# Editing a nanobody against a Fido domain protein

Target, a Fido domain-containing protein from an Actinomycetes bacterium: MSSDPRIRYIDIEDIASLIAHLGIGPIRDVGLIESSLHRPRAVVFGMETYPDLLEKAAALLHSLARNHALFDGNKRIAWASMVLFLRLNGLRVRANTLENLEFMLECARGDLELEQITDWLREHSDPVA

Starting nanobody: QVQLQESGGGLVQAGGSLRLSCAASGRTSYIKIMAWFRQTPGKEREFVAAINWNAGKTLYADSVKGRLTISRGNAKNTVSLQMNVLKPDDTAVYYCAAYWRADTTGRYYWGQGTQVTVSS

Predicted structure:
């Protein structure tokens, strides 16, 4: 599946809203937030690094879960941002509480490569009707 | 920790064909994009073609569309550049490049280059 040039991306205002809603933060390093938000649209050699929507979501999640941009709630902001990103682009995540917890713990510990995160999202994402 | 080695360069007459190959070794599972660049003396390296390692999507410089084709090679961890209808202006050193990313930091790797010379 080719990438859609009209993909809607998360911005810093979305992060601020999620932080406020979840009661997490504050932001420790805004540069790390901005780096995480840019990763899904990174272009190298004139080519998108992450052309597929689920790869983009995985890249966003991976960066936020591991780079410690917040003083508190790094796993929660990573999950929430990824879920919001997919929702803005027509997908919703379907997983039970245990599946979510196990997945996010593995991501935060660095136990999953980006391809594995992408595969998990493929198995747990459905179109929004 | 990727090493790139080009092969397949040489001398060919105008209108002829060559097939360049680039073999990647080391921690190749983190390669995201492979590309070919070329350079003539006194000029900066010029983009030729790129391929997304997993998705297979390709991109070409306008000057080479329809004549050059980038593809995954038959051998594991290789990429090829099929060069058809070669012109003297295609004479250059051709470099294989890789964008590699295992974590939050990306790295670029370059091969040593292979000379392609197109005589009239």
């Amino acid at each position: 599946m080719s990438s859609d040039p009209r993909i809607r991306y998360i911005d810093i205002e979305d992060i601020a809203s999620l932080i406020a809603h979840l009661g997490i933060g504050p932001i420790r390093d805004v540069g790390l937030i901005e780096s995480s938000l840019h990763r899904p649209r990174a272009v190298v050699f004139g080519m998108e690094t992450y052309p597929d929507l689920l790869e983009k979501a995985a890249a966003l999640l991976h960066s936020l879960a591991r780079n410690h941009a917040l003083f508190d709630g790094n796993k929660r902001i990573a999950w929430a941002s990824m879920v919001l990103f997919l929702r803005l682009n027509g997908l919703r995540v379907r997983a039970n509480t245990l599946e979510n917890l196990e997945f996010m713990l593995e991501c935060a510990r660095g136990d999953l490569e980006l391809e594995q995160i992408t595969d998990w999202l493929r198995e747990h994402s459905d179109p929004v009707a | 920790q990727v090493q790139l080695q080009e092969s397949g360069g040489g001398l060919v007459q105008a209108g002829g064909s060559l097939r360049l190959s680039c073999a990647a070794s080391g921690r190749t599972s983190y390669i995201k994009i492979m590309a070919w660049f070329r350079q003539t003396p006194g000029k900066e390296r010029e983009f030729v073609a790129a391929i997304n390692w997993n998705a297979g999507k390709t991109l070409y410089a306008d000057s080479v569309k329809g004549r050059l084709t980038i593809s995954r090679g038959n051998a594991k961890n290789t990429v090829s550049l099929q060069m058809n209808v070669l012109k003297p202006d295609d004479t250059a050193v051709y470099y294989c490049a890789a964008y590699w990313r295992a974590d939050t930091t990306g790295r670029y790797y370059w091969g040593q280059g292979t000379q392609v010379t197109v005589s009239s």

The site centres on a target loop running from Val44 to Pro51, whose first stretch presents the hydrophobic side chains of Val44, Phe45 and Met47. Nearby helices contribute Arg39, Glu55, His62, Ser63, Arg66, Asn67, Leu114 and Glu115, and another loop supplies Gly110 and Glu113. The starting nanobody meets the hydrophobic stretch with Ile33, Ala35, Phe37, Ala50, Ala97, Tyr99 and Tyr108, numbered sequentially along the chain rather than by an antibody scheme.

Nothing here has been measured: every structure and outcome is a computed prediction. Each variant is made from, and compared with, the best design so far, called the parent sequence.

## 1. Ile51Leu and Arg101His

With Ile51Leu in CDR2 and Arg101His in CDR3, the variant comes out ahead in the prediction. Binder Arg101 lay against target Arg39, bringing like charges together. Histidine, mostly neutral, keeps the contact and adds a hydrogen bond to that arginine. Binder position 51 only grazes target Met47 with either side chain, while neighbouring Asn52 trades its contact with target Pro51 for one with Met47. Relief of repulsion is the plausible explanation, though the edits are not tested apart. Both are carried forward.

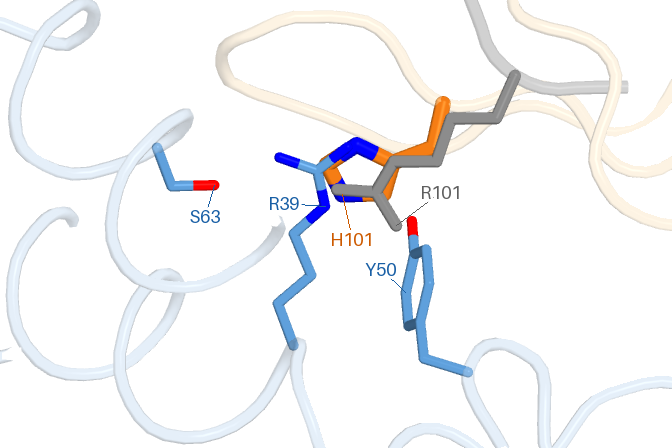
Arg101His beside target Arg39, Tyr50 and Ser63, with the old side chain in gray, the new one in orange and target residues in blue. Each close-up shows one of several predicted models, with close polar atoms joined by dashes; a bond that most other predictions lack is treated as absent in the text.

## 2. Tyr30Asp and Leu51Ala

Combining Tyr30Asp in CDR1 with Leu51Ala leaves the nanobody less likely to bind, by the model. In the parent sequence Tyr30 only brushes target Glu113, and aspartate puts a negative charge near that acid. Ala51 is as marginal to target Met47 as leucine was, but binder Asn52 loses its contact there. Repulsion, weaker support for CDR2, or both could be responsible. Neither edit is kept.

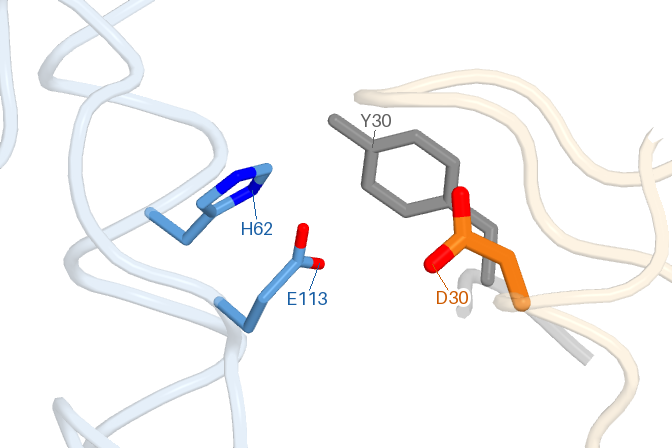
Tyr30Asp with target His62 and Glu113.

## 3. Lys32Asp and Asn54Arg

The variant carrying Lys32Asp in CDR1 and Asn54Arg in CDR2 comes out ahead in the prediction. Binder Lys32 was another positive charge near target Arg39; aspartate removes that conflict and still touches target Thr49. Binder Asn54 hardly reached target Glu55 and Glu115, whereas the longer arginine lies against Tyr50 and Glu55 and forms a salt bridge with the latter.

Elsewhere, binder Thr104 gains contact with target His62, and Tyr99 loses target Thr49. Both edits suit the local charges, so either may contribute, and both join the parent sequence.

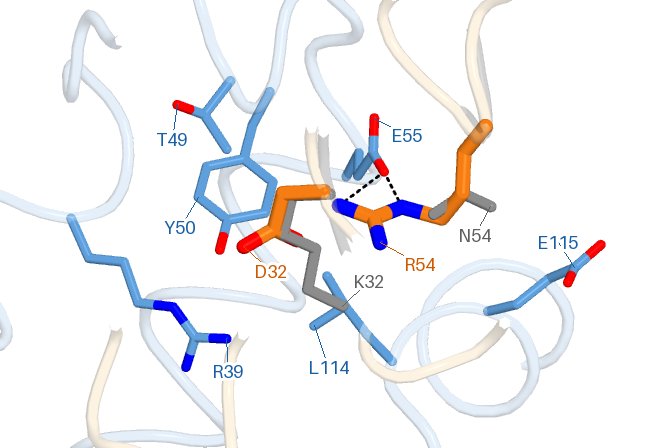
Asn54Arg and Lys32Asp with target Arg39, Thr49, Tyr50, Glu55, Leu114 and Glu115.

## 4. Ala55Pro and Tyr99Trp

Ala55Pro in CDR2 and Tyr99Trp in CDR3 put the variant far behind in the prediction. The contacts do not explain this well. Proline touches target Pro51 as alanine did, and tryptophan keeps target Val44 while also reaching Thr49. Binder Asp32 even gains a hydrogen bond to target Tyr50, and Arg54 reaches Leu114, although Thr104 leaves His62. Proline may strain the CDR2 backbone, or the larger ring may fit poorly. The parent sequence stands.

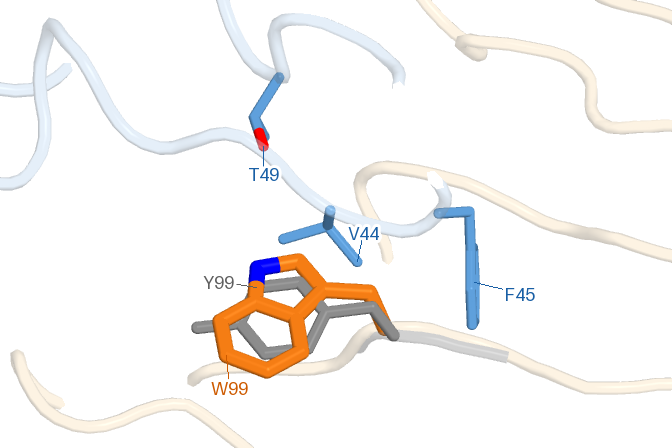
Tyr99Trp with target Val44, Phe45 and Thr49.

## 5. Tyr99Pro and Tyr108Lys

A pair of CDR3 edits, Tyr99Pro and Tyr108Lys, makes binding much less likely, by the model. Both tyrosines lay against target Val44, and Tyr108 also covered Phe45. Pro99 touches both of these residues and Lys108 retains only Phe45, but neither offers a broad aromatic face.

Further along CDR3, His101 loses its packing against target Arg39 and Asp103 loses its salt bridge to Arg66. This suggests a disturbance of the whole loop, which a new hydrogen bond from binder Arg54 to the target Thr49 backbone does not offset. The edits are dropped.

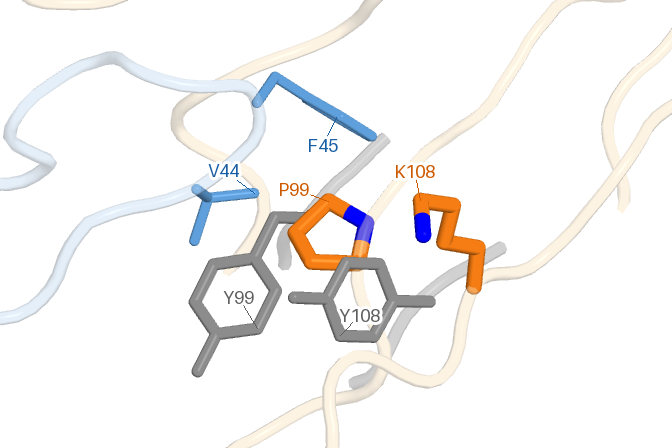
Tyr99Pro and Tyr108Lys with target Val44 and Phe45.

## 6. Leu51Ile and Tyr108Asp

The prediction places the variant with Leu51Ile and Tyr108Asp far behind. Isoleucine restores the starting residue and remains peripheral to target Met47. Asp108 gives up target Val44 and sets a carboxylate against Phe45, where shedding water would be costly. Binder Ala55 and Lys57 also come away from target Pro51, and Thr104 from His62, though Asp32 gains a hydrogen bond to Tyr50. Replacing the ring with a charge is the likelier cause, and the parent sequence is unchanged.

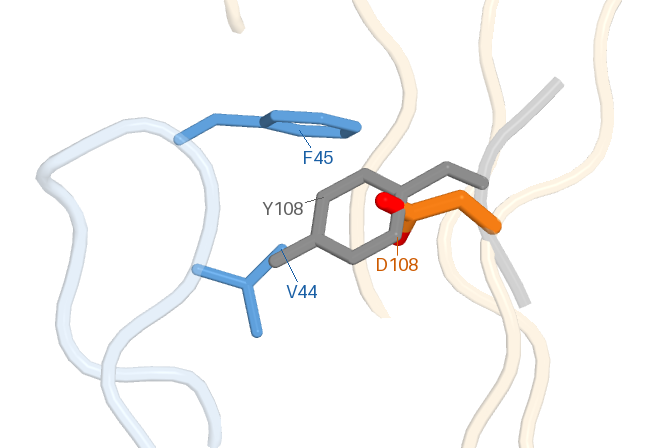
Tyr108Asp with target Val44 and Phe45.

## 7. Asp32Gln and Ile33Tyr

Asp32Gln and Ile33Tyr, adjacent in CDR1, leave the variant much less likely to bind, by the model. No reliable complex emerges, so only the old contacts can guide us. Binder Asp32 touched target Thr49, and Ile33 nestled among target Val44, Phase45's ring and Met47. A tyrosine may be too bulky for that space, although the lost negative charge at position 32 could also matter. Neither edit goes forward.

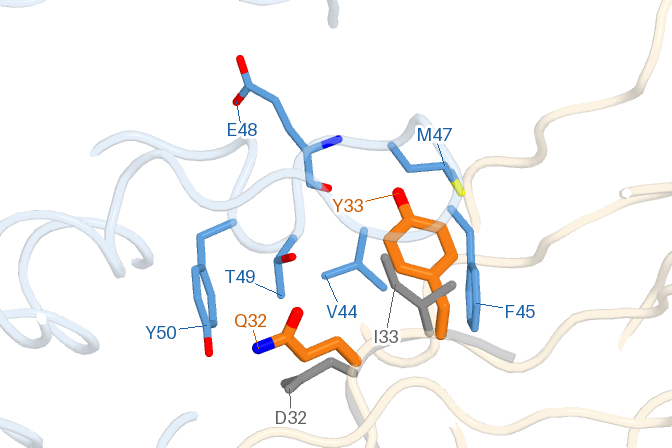
Ile33Tyr and Asp32Gln, with the variant laid onto the earlier design's pose, beside target Val44, Phe45, Met47, Glu48, Thr49 and Tyr50.

## 8. Ser29Tyr and Ala50Met

With Ser29Tyr in CDR1 and Ala50Met in CDR2, the variant falls far behind in the prediction. Both side chains grow, and the nanobody shifts on the target. Binder Ser29 just skimmed target Glu113, whereas tyrosine rests against His62. Met50 meets target Met47, as alanine did.

In the new pose, binder Asp32 gains a salt bridge to target Arg39 and a hydrogen bond to Tyr50. However, Ile33 loses Met47, Asn52 loses its hydrogen bond to the Glu48 backbone, and the salt bridge from Arg54 to Glu55 breaks. Added bulk at either position may be levering the surfaces apart. Both edits are discarded.

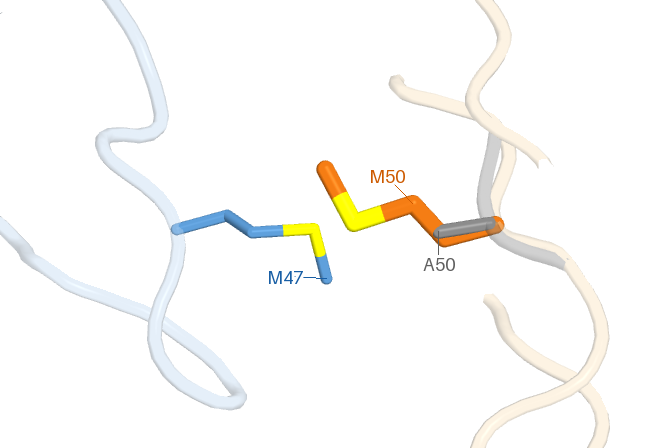
Ala50Met beside target Met47, with the old binder laid onto the new pose.

## 9. Asp103Gly and Gly106Ala

Asp103Gly and Gly106Ala, both in CDR3, make the nanobody more likely to bind, by the model. Glycine gives up the salt bridge to target Arg66 and instead hydrogen-bonds through its backbone to target Ser63. Position 106 has no consistent target contact before or after.

Binder Asp32 now lies against target Tyr50 and hydrogen-bonds to it, and Tyr99 regains Thr49. Meanwhile His101 loses its hydrogen bond to target Arg39, and Thr104 leaves His62 and Ser63. Glycine may let the loop settle more comfortably, or alanine may steady it from within. The pair enters the parent sequence.

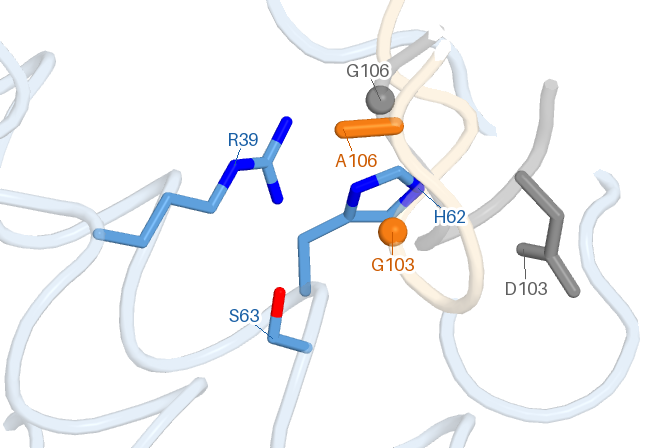
Asp103Gly and Gly106Ala with target Arg39, His62 and Ser63, the old binder laid onto the new pose.

## 10. Leu51Trp and Tyr99Leu

The variant with Leu51Trp and Tyr99Leu comes out far behind in the prediction, and the model cannot place it with confidence. Binder Tyr99 spanned target Val44 and Thr49; leucine is hydrophobic but shorter and lacks the flat ring. Binder Leu51 had little contact with target Met47, but this position usually faces into the nanobody, where tryptophan could distort CDR2. Either edit could be responsible, and neither is retained.

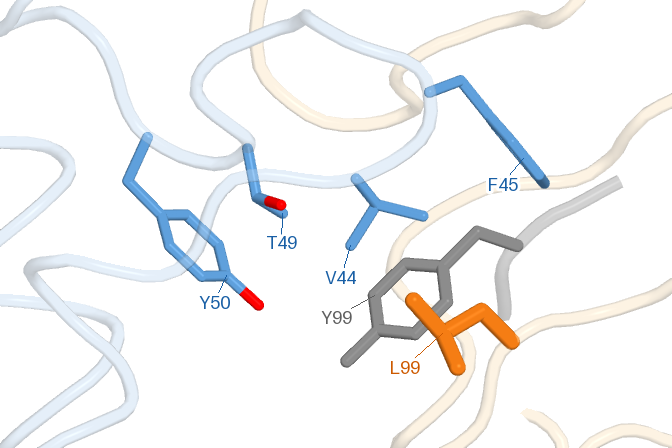
Tyr99Leu with target Val44, Phe45, Thr49 and Tyr50.

## 11. Ile33Glu and Tyr99Lys

Binding becomes much less likely, by the model, with Ile33Glu and Tyr99Lys. Again there is no dependable pose. In the parent sequence, Ile33 touches target Val44, Phase45 and Met47 and shares Thr49 with Tyr99. The edits put charges where this largely nonpolar surface would be buried, which probably costs more than any pairing between them could repay. The parent sequence stays.

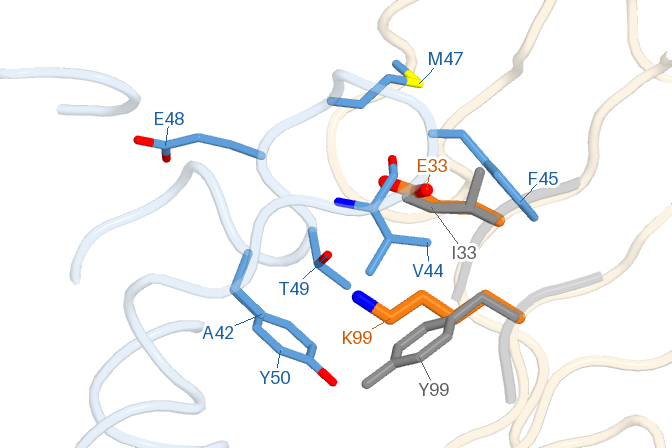
Ile33Glu and Tyr99Lys, with the variant laid onto the earlier design's pose, beside target Ala42, Val44, Phe45, Met47, Glu48, Thr49 and Tyr50.

## 12. Asp32Asn and Gly103Tyr

Asp32Asn together with Gly103Tyr comes out behind in the prediction. Asparagine keeps target Thr49 but loses both the packing and the hydrogen bond with Tyr50. Tyr103 preserves the backbone bond to target Ser63 and adds contacts with His62, Arg66 and Asn67, while binder Thr104 loses Arg66 and Ser29 loses Glu113. The extra surface does not secure a gain, perhaps because the charge at 32 or the flexibility at 103 is worth more. The edits are set aside.

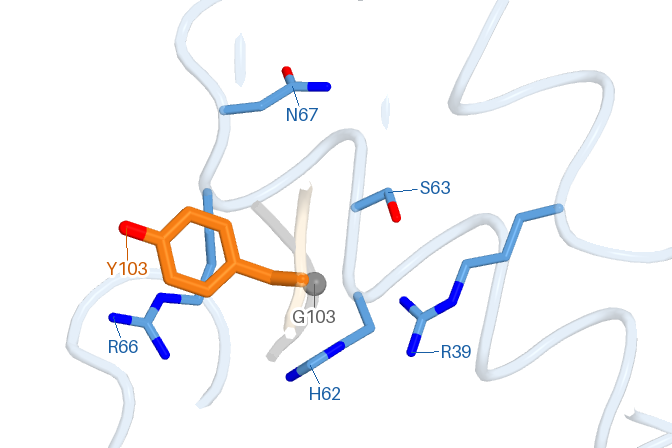
Gly103Tyr with target Arg39, His62, Ser63, Arg66 and Asn67.

## 13. Tyr99Ile and Tyr108Asp

Tyr99Ile and Tyr108Asp send the variant far behind in the prediction. Ile99 touches target Val44 and Phe45 but no longer reaches Thr49. Asp108 makes no lasting contact, vacating the tyrosine's place against Val44 and Phe45, and binder Leu59 loses target Met47. As in variant 5, removing both rings appears to leave the hydrophobic patch poorly covered. Neither edit is adopted.

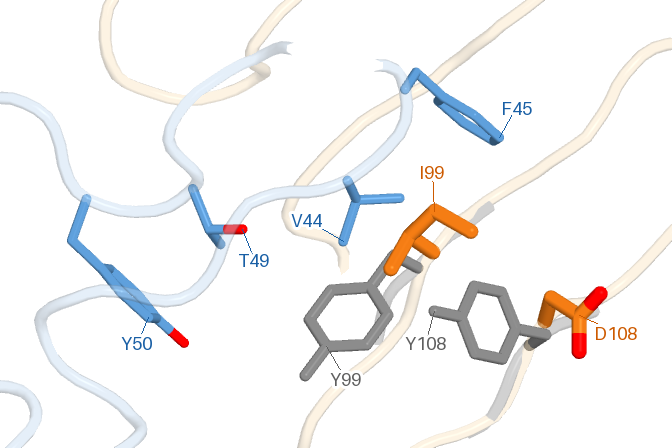
Tyr99Ile and Tyr108Asp with target Val44, Phe45, Thr49 and Tyr50.

## 14. His101Tyr and Gly103Asp

The nanobody with His101Tyr and Gly103Asp is less likely to bind, by the model. Tyrosine lies against target Arg39, as histidine did. Aspartate restores the salt bridge to target Arg66, but the backbone bond to Ser63 disappears and binder Thr104 loses Arg66. This fits variant 9 in suggesting that the backbone's fit matters more than the salt bridge, although the larger ring at 101 may share the blame. The parent sequence is retained.

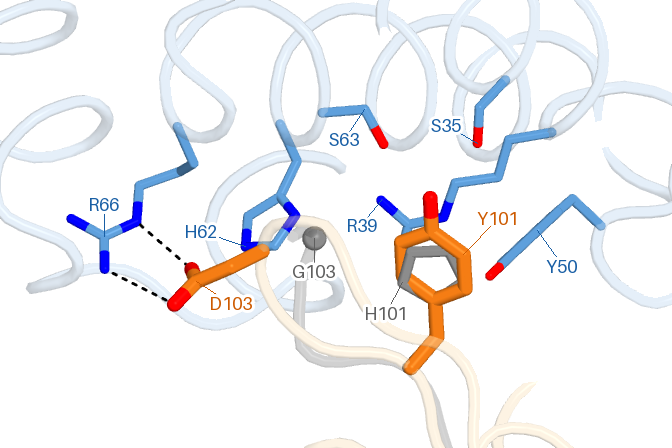
His101Tyr and Gly103Asp with target Ser35, Arg39, Tyr50, His62, Ser63 and Arg66.

## 15. Asn52Leu and Leu59Ile

With Asn52Leu and Leu59Ile in CDR2, the variant comes out far behind in the prediction and has no trustworthy pose. Binder Asn52 touched target Met47 and hydrogen-bonded to the backbone of Glu48 and Thr49, bonds that a leucine side chain cannot make. Binder Leu59 lay against target Gly46 and Met47, where isoleucine's different branching may fit less well. The lost hydrogen bonds seem the greater cost, and both edits are rejected.

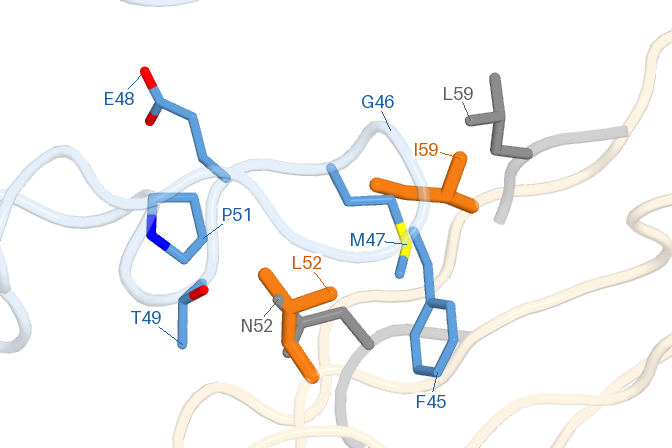
Asn52Leu and Leu59Ile with target Phe45, Gly46, Met47, Glu48, Thr49 and Pro51.

## The best design and what the target wants

The best design is variant 9, carrying Lys32Asp, Ile51Leu, Asn54Arg, Arg101His, Asp103Gly and Gly106Ala. It comes out far ahead of the starting nanobody in the prediction, and its interface is modelled with confidence.

Final nanobody: QVQLQESGGGLVQAGGSLRLSCAASGRTSYIDIMAWFRQTPGKEREFVAALNWRAGKTLYADSVKGRLTISRGNAKNTVSLQMNVLKPDDTAVYYCAAYWHAGTTARYYWGQGTQVTVSS

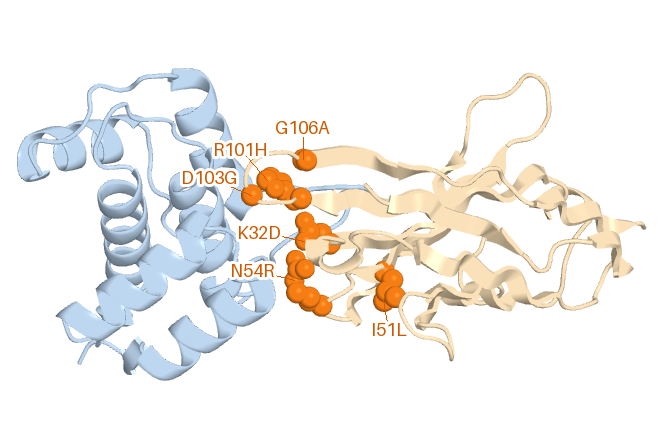
The whole final complex, with the target in pale blue, the binder in pale orange and side chains that differ from the start as orange spheres.

The predictions favor a close, uncharged covering for target Val44, Phe45 and Met47. Binder Ile33, Tyr99 and Tyr108 provide it, along with Phe37, Leu59 and small alanines at 35, 50 and 97, while Asn52 hydrogen-bonds to the target loop's backbone. Every variant that alters position 33, 50, 52, 59, 99 or 108 falls far behind, though edits always come in pairs, so individual roles remain inferences.

Around this core, the predictions favor aspartate at binder position 32 beside target Tyr50, arginine at 54 facing Glu55, and histidine at 101 against Arg39. Glycine at 103 accompanies a CDR3 that hydrogen-bonds through its backbone to target Ser63 and Arg66.

They argue against positive charge near target Arg39, negative charge near Glu113, and charge or extra bulk in the hydrophobic core. A new contact or salt bridge is a poor predicted bargain if it displaces the contacts around it.